The target is the yippee-like protein PJ691.02 of Schizosaccharomyces pombe. Its site combines helix, strand and loop, with positively charged side chains beside hydrophobic patches.

Target sequence: MGRYYPVHLKSRCYVCAKCKTHLAFKGHLLSHDYRGKNGPACLFKRVENVIEMEPKTEQMSTGRFIVRHIHCCRCHTYIGWKYVSSYEPSQKFKDGHYILEMQDAVLQRDDPEPDDCFIHPPITFLSSSFS

Starting antibody Fv: VH: EVQLVQSGAEVKKPGASVKVSCKASGYIFTSDSIHWVRQAPGQGLEWIGGIYPGFGDTFYRRKFQGRVTMTADTSTSTVYMELSSLRSEDTAVYYCAREVEDFPDALPYWGQGTLVTVSS VL: DVQVTQSPSSLSASVGDRVTITCRSSQSNLYYGNDNGLSWYLHKPGKAPQLLIYEASKRASGVPDRFSGSGSGTDFTLTISSLQPEDFATYYCQQEYFNQYTFGQGTKVEIK

Predicted structure:
């Protein structure tokens, strides 16, 4: 279940490689040197415009975690997971943070056109005066 | 014309806190960040941290984590930096600086600086 | 933590000289589509720092042609092709790495 009106991130954001839906501010990138299912991955503080699947317990190289796999809300491409809970105390810093698989995300530095991968609600201006 | 105007000089005792303001002319876009950089006497520039005012999200240099808090009031286009548990080595000129999309990962616009003096 | 080191720490030069300052980082700023997030600043006592170069090689608005930047990854250079009287100042490089900004220790350029 996706959003009808995806969140717009103005510039310097990672977008879905397939449909260019805005996924994450570059400013929320916390670290690299992660590995996803399909290659290199990065840890992010926040991710937008994703569908979170049901929680699953998974064994990873650093321990056991409860995760929610995430997909782009528009094109449904698999893009990574959210760490819901870490079983290992040393890994608790990941809780609430997201992994994006970097082959499925592209850094876009310019503000995208409003009609790229992005739907805004109509803007209503209340003006009764003539200037 | 981006202009950043900071609050005036402060004199503080060790153990106190200081809160410096930085007011931007005009609207701060959600993709812009405001950074704080200081220079102690005879020293180089030292980055403290930054904030995305539209989200309130902050990112601090590890050295300052736990002592610094940055906040924003987007209705007045003002960012604040509070540094606690002051020591004499915190005596410095504190600058705010604005990162904008036209100059990514750089600091093109700077405030005038605020002298904070910490003395017993 | 990222370490950013400038060389030299200071130098003496005459008007008209070619000046070269280097900046080295312990971490490459090239990752996952990220640009070359290395900037150069001019700083004079009593004034705020002034941006000269961003993205390693791009001149900021109004910066004279005598300033040029080069390099990528971990090694960067600022060149002043013909030093002018107003260029005697302290120069800083600054790297962005995962939203951490790190300044070099500075290079003081003094009149000979």
């Amino acid at each position: 279940m996706g959003r009808y009106y995806p969140v717009h991130l103005k510039s310097r954001c990672y977008v879905c490689a397939k449909c260019k839906t805005h996924l994450a501010f570059k400013g929320h990138l916390l670290s690299h040197d992660y590995r996803g299912k399909n290659g290199p991955a990065c840890l992010f503080k926040r991710v937008e415009n994703v569908i979170e699947m049901e929680p699953k317990t998974e064994q990873m190289s650093t321990g056991r975690f409860i995760v929610r796999h995430i997909h782009c809300c528009r094109c449904h491409t698999y893009i990574g997971w959210k760490y819901v809970s870490s079983y290992e105390p040393s890994q608790k810093f990941k809780d609430g943070h997201y992994i994006l698989e970097m082959q499925d995300a592209v850094l876009q530095r310019d503000d995208p056109e409003p009609d790229d991968c992005f739907i805004h609600p109509p803007i209503t201006f209340l003006s009764s005066s003539f200037s | 014309e981006v202009q950043l105007v900071q609050s005036g000089a402060e004199v503080k005792k060790p153990g106190a806190s200081v809160k410096v303001s930085c007011k931007a002319s005009g609207y701060i876009f959600t993709s812009d960040s405001i950074h704080w950089v200081r220079q102690a006497p005879g020293q180089g520039l030292e980055w403290i941290g930054g904030i995305y005012p539209g989200f309130g999200d902050t990112f601090y240099r590890r050295k300052f984590q736990g002592r610094v808090t940055m906040t924003a009031d987007t209705s007045t286009s003002t960012v604040y930096m509070e540094l606690s548990s002051l020591r004499s080595e915190d005596t410095a000129v504190y600058y705010c600086a604005r990162e904008v999309e036209d100059f990514p990962d750089a600091l093109p616009y700077w405030g005038q600086g605020t002298l904070v003096t910490v003395s017993s | 933590d990222v370490q950013v080191t400038q060389s030299p720490s200071s130098l003496s030069a005459s008007v008209g000289d070619r000046v070269t300052i280097t900046c080295r980082s312990s971490q490459s700023n090239l990752y996952y589509g990220n640009d070359n997030g290395l900037s150069w600043y001019l700083h004079k006592p009593g004034k705020a720092p002034q941006l000269l170069i961003y993205e390693a090689s791009k001149r900021a608005s109004g910066v004279p042609d005598r300033f040029s930047g080069s390099g990528s990854g971990t090694d960067f250079t600022l060149t002043i092709s013909s030093l002018q009287p107003e260029d005697f100042a302290t120069y800083y490089c600054q790297q962005e790495y995962f939203n951490q900004y790190t300044f070099g220790q500075g290079t003081k350029v003094e009149i000979k």

Binder residues are marked HC (heavy chain) or LC (light chain) and numbered sequentially along each chain; unmarked residues belong to the target. Every structure and outcome here comes from computation, with nothing measured at the bench. Each candidate is made from, and compared with, the best design so far, called the template.

## Candidate 1

Q: HC D57 hydrogen-bonds to H28, HC P104 touches R109, and LC Y32 covers P40, C42 and M102. If we make HC D57L, HC P104D and LC Y32S, do we lose affinity?

A: Yes, predicted affinity falls. No reliable pose emerges to show which mutation is responsible.

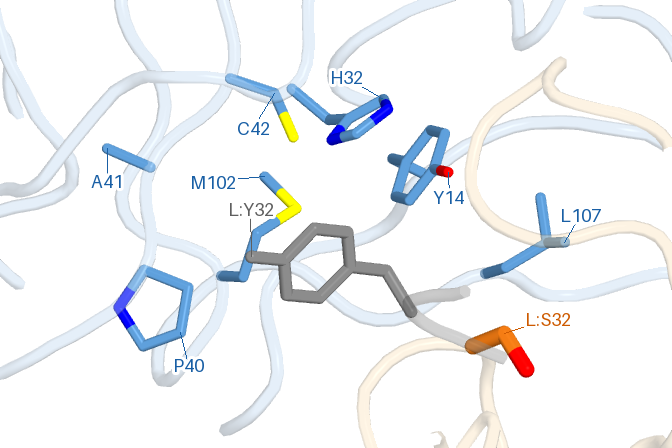
LC Y32S near P40, C42 and M102, with the old side chain gray, the new one orange and target residues blue. These views use one predicted model apiece and draw its polar contacts as dashes; the discussion ignores those that don't recur across predictions.

## Candidate 2

Q: HC D57 bonds to H28, LC G33 grazes L107, and LC F98 meets L29, S31 and H32. How do HC D57L, LC G33N and LC F98S affect recognition?

A: Predicted recognition suffers. The pose is uncertain, though removing an aromatic ring may cost hydrophobic contact.

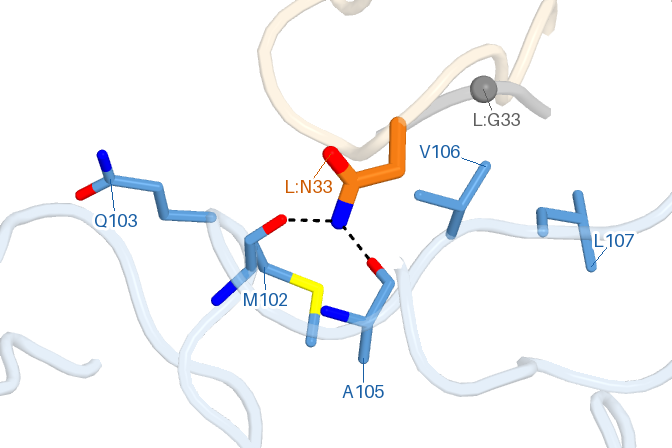
LC G33N near V106 and L107.

## Candidate 3

Q: HC F29 has no lasting contact, HC D57 bonds to H28, and LC Y32 covers P40, C42 and M102. How does a variant with HC F29S, HC D57N and LC Y32D bind?

A: It is predicted to bind more tightly and becomes the template. In a shifted pose, HC N57 hydrogen-bonds to K45 and the G27 backbone, LC D32 pairs backbones with L107, and HC S29 stays uninvolved. The new bonds may help, but no mutation can be credited alone.

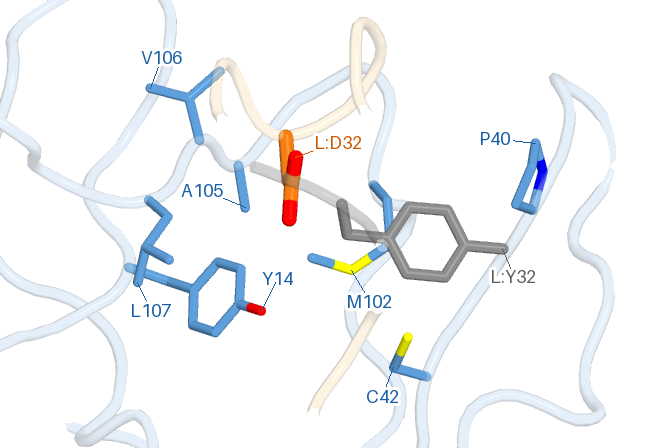
LC Y32D near P40, M102 and L107.

## Candidate 4

Q: LC Y97 rests against H32. Does LC Y97A favour binding or disfavour it?

A: Neither, the prediction suggests, so the template stays. Alanine makes no lasting contact, implying that this ring is dispensable.

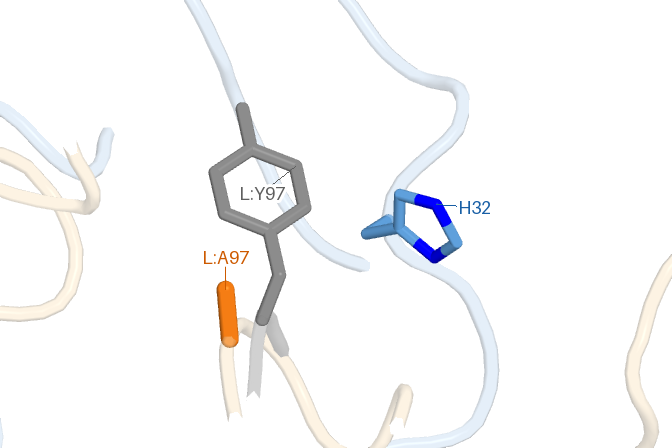
LC Y97A beside H32.

## Candidate 5

Q: HC F55 lies against F25 and H28. If we make HC F55Y, do we lose affinity?

A: No, predicted affinity is kept, and so is the template. Tyrosine still meets F25, so either ring seems to serve.

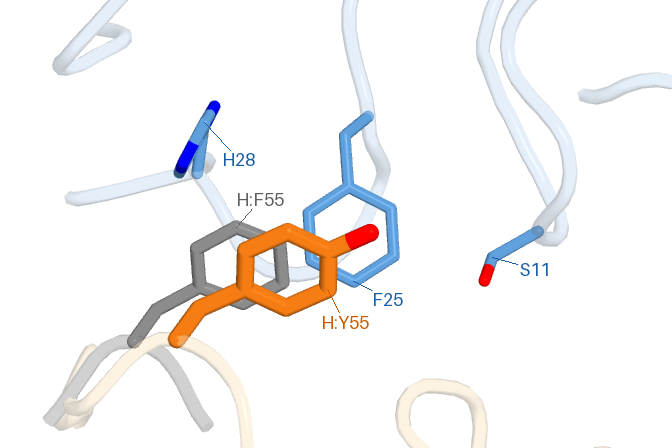
HC F55Y near S11, F25 and H28.

## Candidate 6

Q: HC Y52 contacts F25 and G27, LC G33 grazes R109, and LC N36 hydrogen-bonds to it. What do HC Y52D, LC G33S and LC N36D do to recognition?

A: Predicted recognition suffers badly, leaving no dependable pose. One possible cause is that aspartate cannot replace a ring against F25.

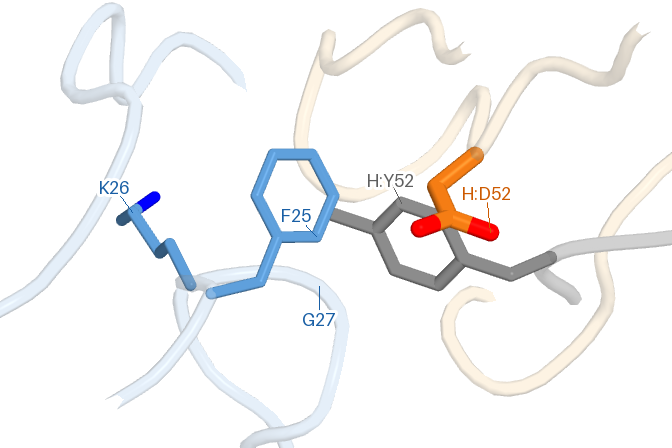
HC Y52D near F25, K26 and G27.

## Candidate 7

Q: HC F55 meets F25 and H28, LC D32 pairs with L107, and LC F98 nestles among Y14, L29, H32, C42 and M102. How does binding compare after HC F55Q, LC D32Y and LC F98N?

A: It is predicted to be far weaker. The pose is unresolved, but amides probably substitute poorly for two well-packed rings.

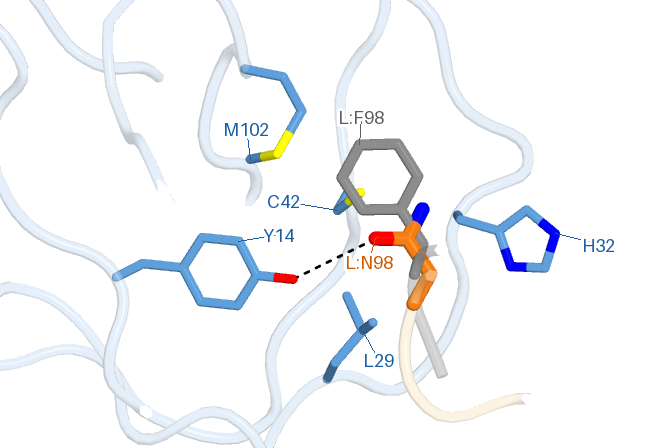
LC F98N among Y14, L29, H32, C42 and M102.

## Candidate 8

Q: LC L30 lacks a regular partner, LC D32 pairs with L107, and LC D35 grazes R109. Do LC L30Y, LC D32I and LC D35R favour binding or disfavour it?

A: Neither, as modelled, and the template stays. LC Y30 reaches M102 and Q103, LC I32 meets K20 and V106, and LC R35 forms a salt bridge with D110. Losses elsewhere, including the bridge from HC D105 to R12, may cancel these gains.

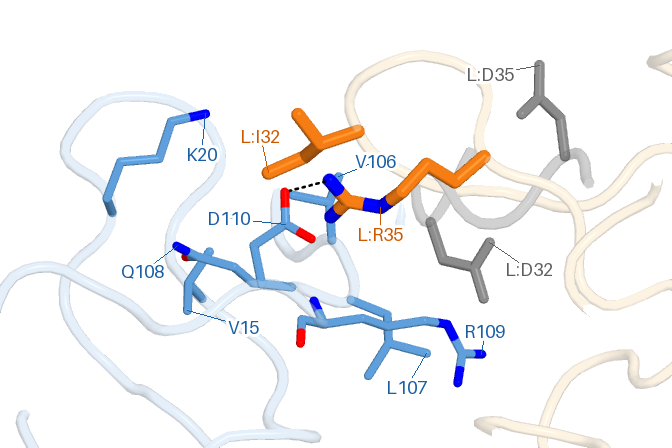
LC D32I and LC D35R near K20, V106 and D110, with the old binder overlaid on the new pose.

## Candidate 9

Q: HC P104 sits against R12. If we make HC P104W, do we lose affinity?

A: No, we gain slightly in predicted affinity, and this becomes the template. The pose shifts, and tryptophan spans R12, Q108 and R109. Its broad face probably suits these long side chains.

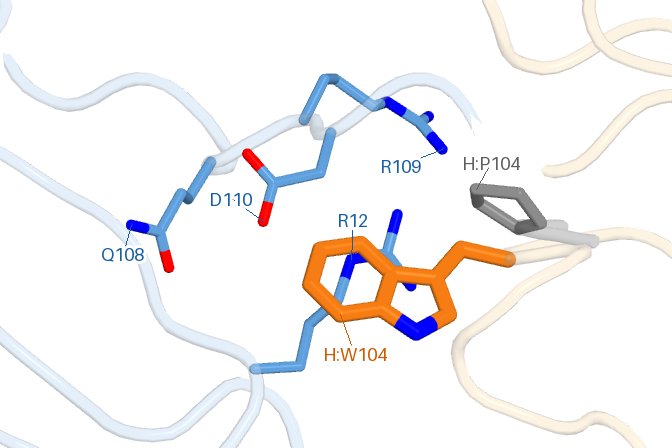
HC P104W near R12, Q108 and R109, with the old binder overlaid on the new pose.

## Candidate 10

Q: HC W104 spans R12, Q108 and R109, LC N36 now has no lasting contact, and LC N99 hydrogen-bonds to the backbone and side chain of K26. How do HC W104S, LC N36D and LC N99I affect recognition?

A: Predicted recognition suffers greatly. In a shifted pose, HC S104 bonds to R12, LC D36 remains uninvolved, and LC I99 touches K26 and L29. Losing the K26 hydrogen bonds and the tryptophan surface may both matter.

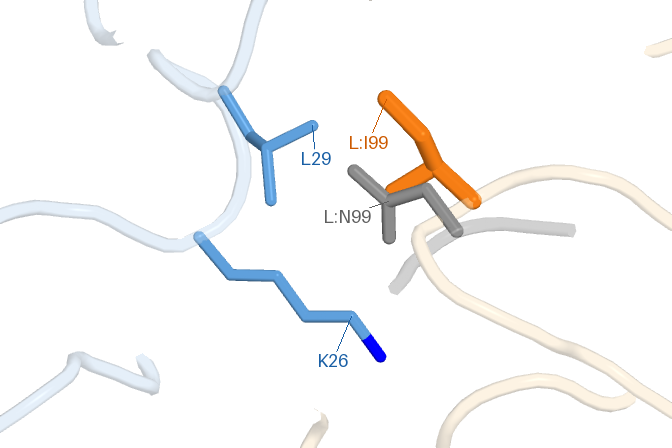
LC N99I beside K26 and L29.

## Candidate 11

Q: HC F55 meets F25, G27 and H28, HC W104 spans R12, Q108 and R109, and LC G33 lacks a partner. How does a variant with HC F55Y, HC W104P and LC G33I bind?

A: It is predicted to bind far more tightly and becomes the template. The pose shifts, with HC Y55 on F25 and H28, and HC P104 on R12 and R109. LC I33 lies along V106, L107 and Q108, pairing backbones with L107. Only LC G33I separates this design from candidate 5, which points to isoleucine's fit against that largely hydrophobic strand.

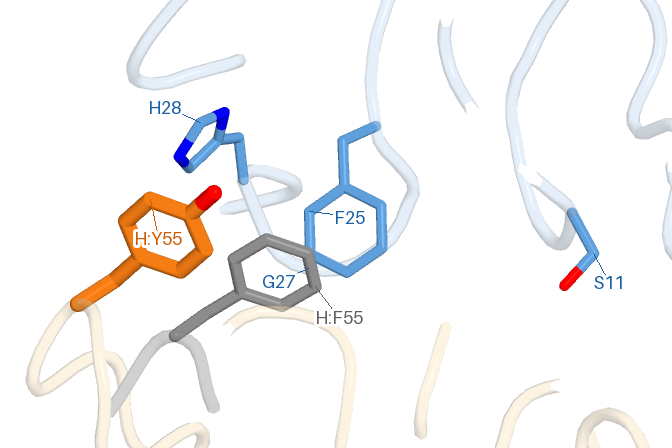
HC F55Y near F25, G27 and H28.

## Candidate 12

Q: HC P104 touches R12 and R109, LC D32 now bridges to R109, and LC F98 meets Y14, L29, H32 and C42. Do HC P104Y, LC D32M and LC F98W favour binding or disfavour it?

A: They strongly disfavour predicted binding. Both new rings keep the old partners and add others, while LC M32 only grazes L107. The lost salt bridge may contribute, as may lost bonds from HC S31 to R12.

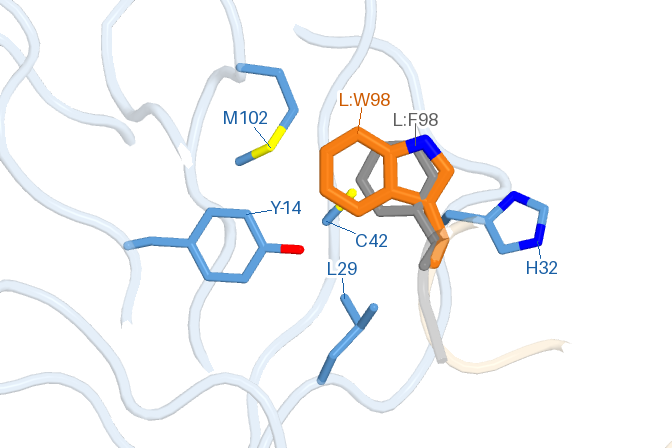
LC F98W among Y14, L29, H32, C42 and M102.

## Candidate 13

Q: HC D105 bridges to K26 and R109, LC D32 bridges to R109, and LC I33 lines the L107 strand. If we make HC D105Y, LC D32K and LC I33D, do we lose affinity?

A: Yes, predicted affinity falls steeply, with no trustworthy pose. Removing two acids from a basic surface and putting charge against a hydrophobic strand are both plausible causes.

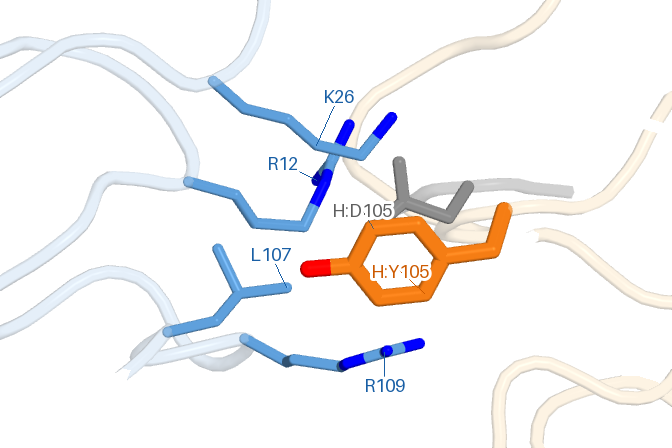
HC D105Y near R12, K26 and R109.

## Candidate 14

Q: HC F59 lacks a partner, LC Y31 meets P40, M102 and the L107 backbone, and LC I33 lines that strand. What do HC F59Y, LC Y31Q and LC I33L do to recognition?

A: Predicted recognition looks essentially the same, and the template stays. HC Y59 bonds to the G27 and L29 backbones, and LC Q31 to Y14. LC Q31 and LC L33 both retain backbone pairing with L107, and leucine still covers V106, which may explain the tolerance.

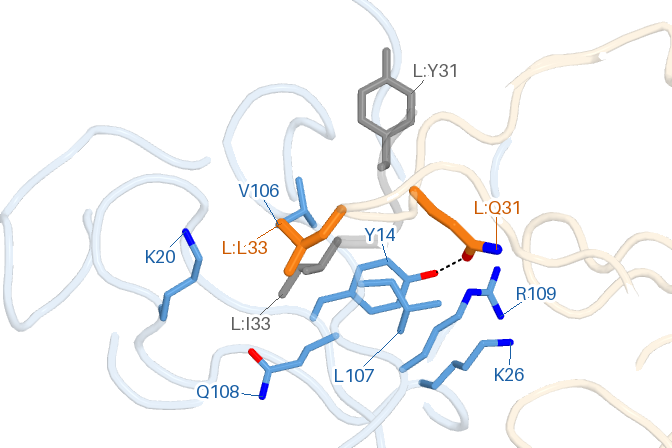
LC Y31Q and LC I33L near Y14, V106 and L107.

## Candidate 15

Q: LC G37 just brushes R109. How does the LC G37E variant bind compared with the template?

A: It is predicted to bind far more weakly. Glutamate also only brushes R109, so its own contacts offer no explanation. Perhaps the loop needs glycine's small size or flexibility.

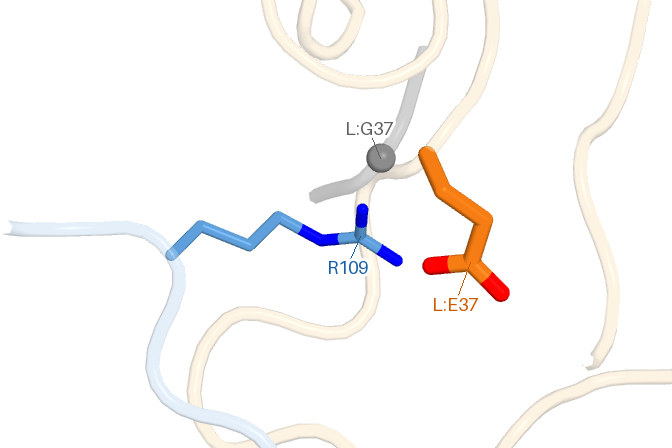
LC G37E beside R109.

## Candidate 16

Q: HC Y55 meets F25 and H28, LC D32 bridges to R109, and LC I33 lines the L107 strand. Do HC Y55F, LC D32N and LC I33G favour binding or disfavour it?

A: They heavily disfavour modelled binding. HC F55 keeps both partners, LC N32 trades the bridge for hydrogen bonds to Y14 and R109, and LC G33 scarcely reaches the strand. Since the ring swap is neutral in candidate 5, the light-chain changes are the likelier cause.

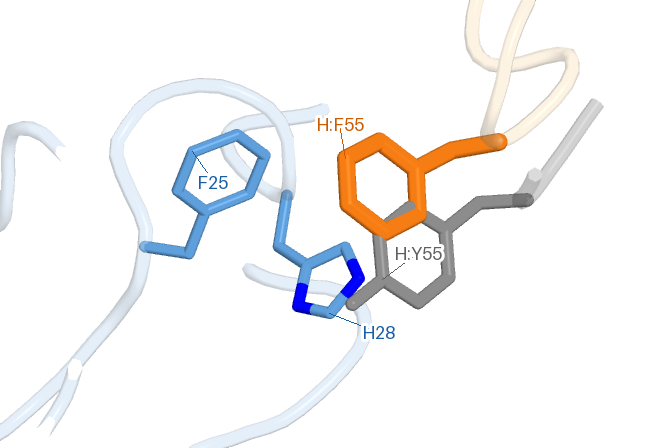
HC Y55F beside F25 and H28.

## Candidate 17

Q: HC E101 skims K10, S11 and R12, LC I33 lines the L107 strand, and LC N99 bonds to K26. If we make HC E101Q, LC I33N and LC N99E, do we lose affinity?

A: Yes, predicted affinity drops sharply, and the pose is unreliable. Asparagine may be too polar for the strand, and glutamate cannot donate hydrogen bonds as an amide can.

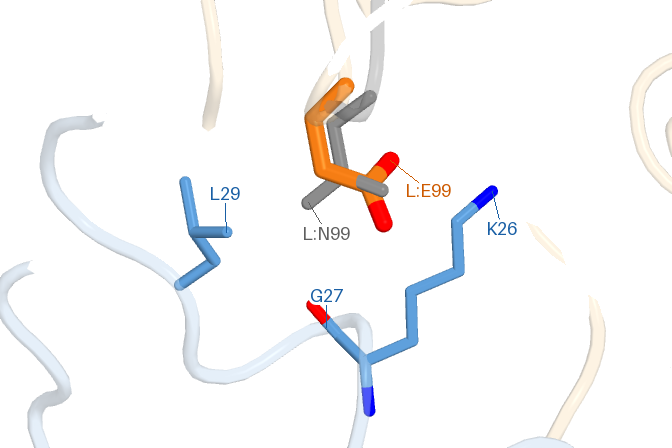
LC N99E near K26, G27 and L29.

## Candidate 18

Q: LC K58 forms a salt bridge with D110. What is the effect of LC K58Y on recognition?

A: Predicted recognition suffers severely. Tyrosine loses the bridge and merely brushes R109, while several heavy-chain contacts with R12 disappear. The positive charge probably matters, especially as the acidic LC E55 also lies near D110.

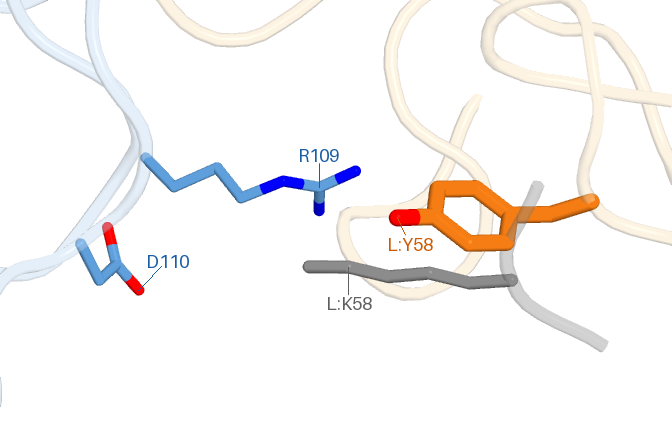
LC K58Y near R109 and D110.

## What the target wants

Candidate 11 is the best design, carrying HC F29S, HC F55Y, HC D57N, LC Y32D and LC G33I. It is predicted to bind far better than the start, with moderate confidence in its interface.

Final sequence: VH: EVQLVQSGAEVKKPGASVKVSCKASGYISTSDSIHWVRQAPGQGLEWIGGIYPGYGNTFYRRKFQGRVTMTADTSTSTVYMELSSLRSEDTAVYYCAREVEDFPDALPYWGQGTLVTVSS VL: DVQVTQSPSSLSASVGDRVTITCRSSQSNLYDINDNGLSWYLHKPGKAPQLLIYEASKRASGVPDRFSGSGSGTDFTLTISSLQPEDFATYYCQQEYFNQYTFGQGTKVEIK

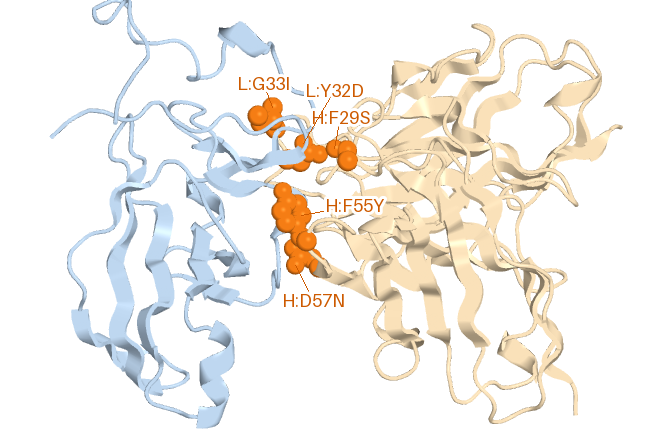
The final complex, with the target pale blue, the binder pale orange and side chains that differ from the start as orange spheres.

The predictions favour an aliphatic side chain at LC 33, with backbone pairing to L107, along with lysine at LC 58 facing D110 and glycine at LC 37. Less directly, combined mutations support acids at HC 105 and LC 32 for the basic patch of K26 and R109, asparagines at HC 57 and LC 99 for hydrogen bonds around K26 and G27, rings at HC 52 and HC 55 against F25, and phenylalanine at LC 98 among Y14, L29, H32 and C42.

They argue against glycine or polar residues at LC 33, small polar replacements for those rings, and giving up the charge pairs with K26, R109 and D110. Extra contacts alone do not ensure better predicted binding.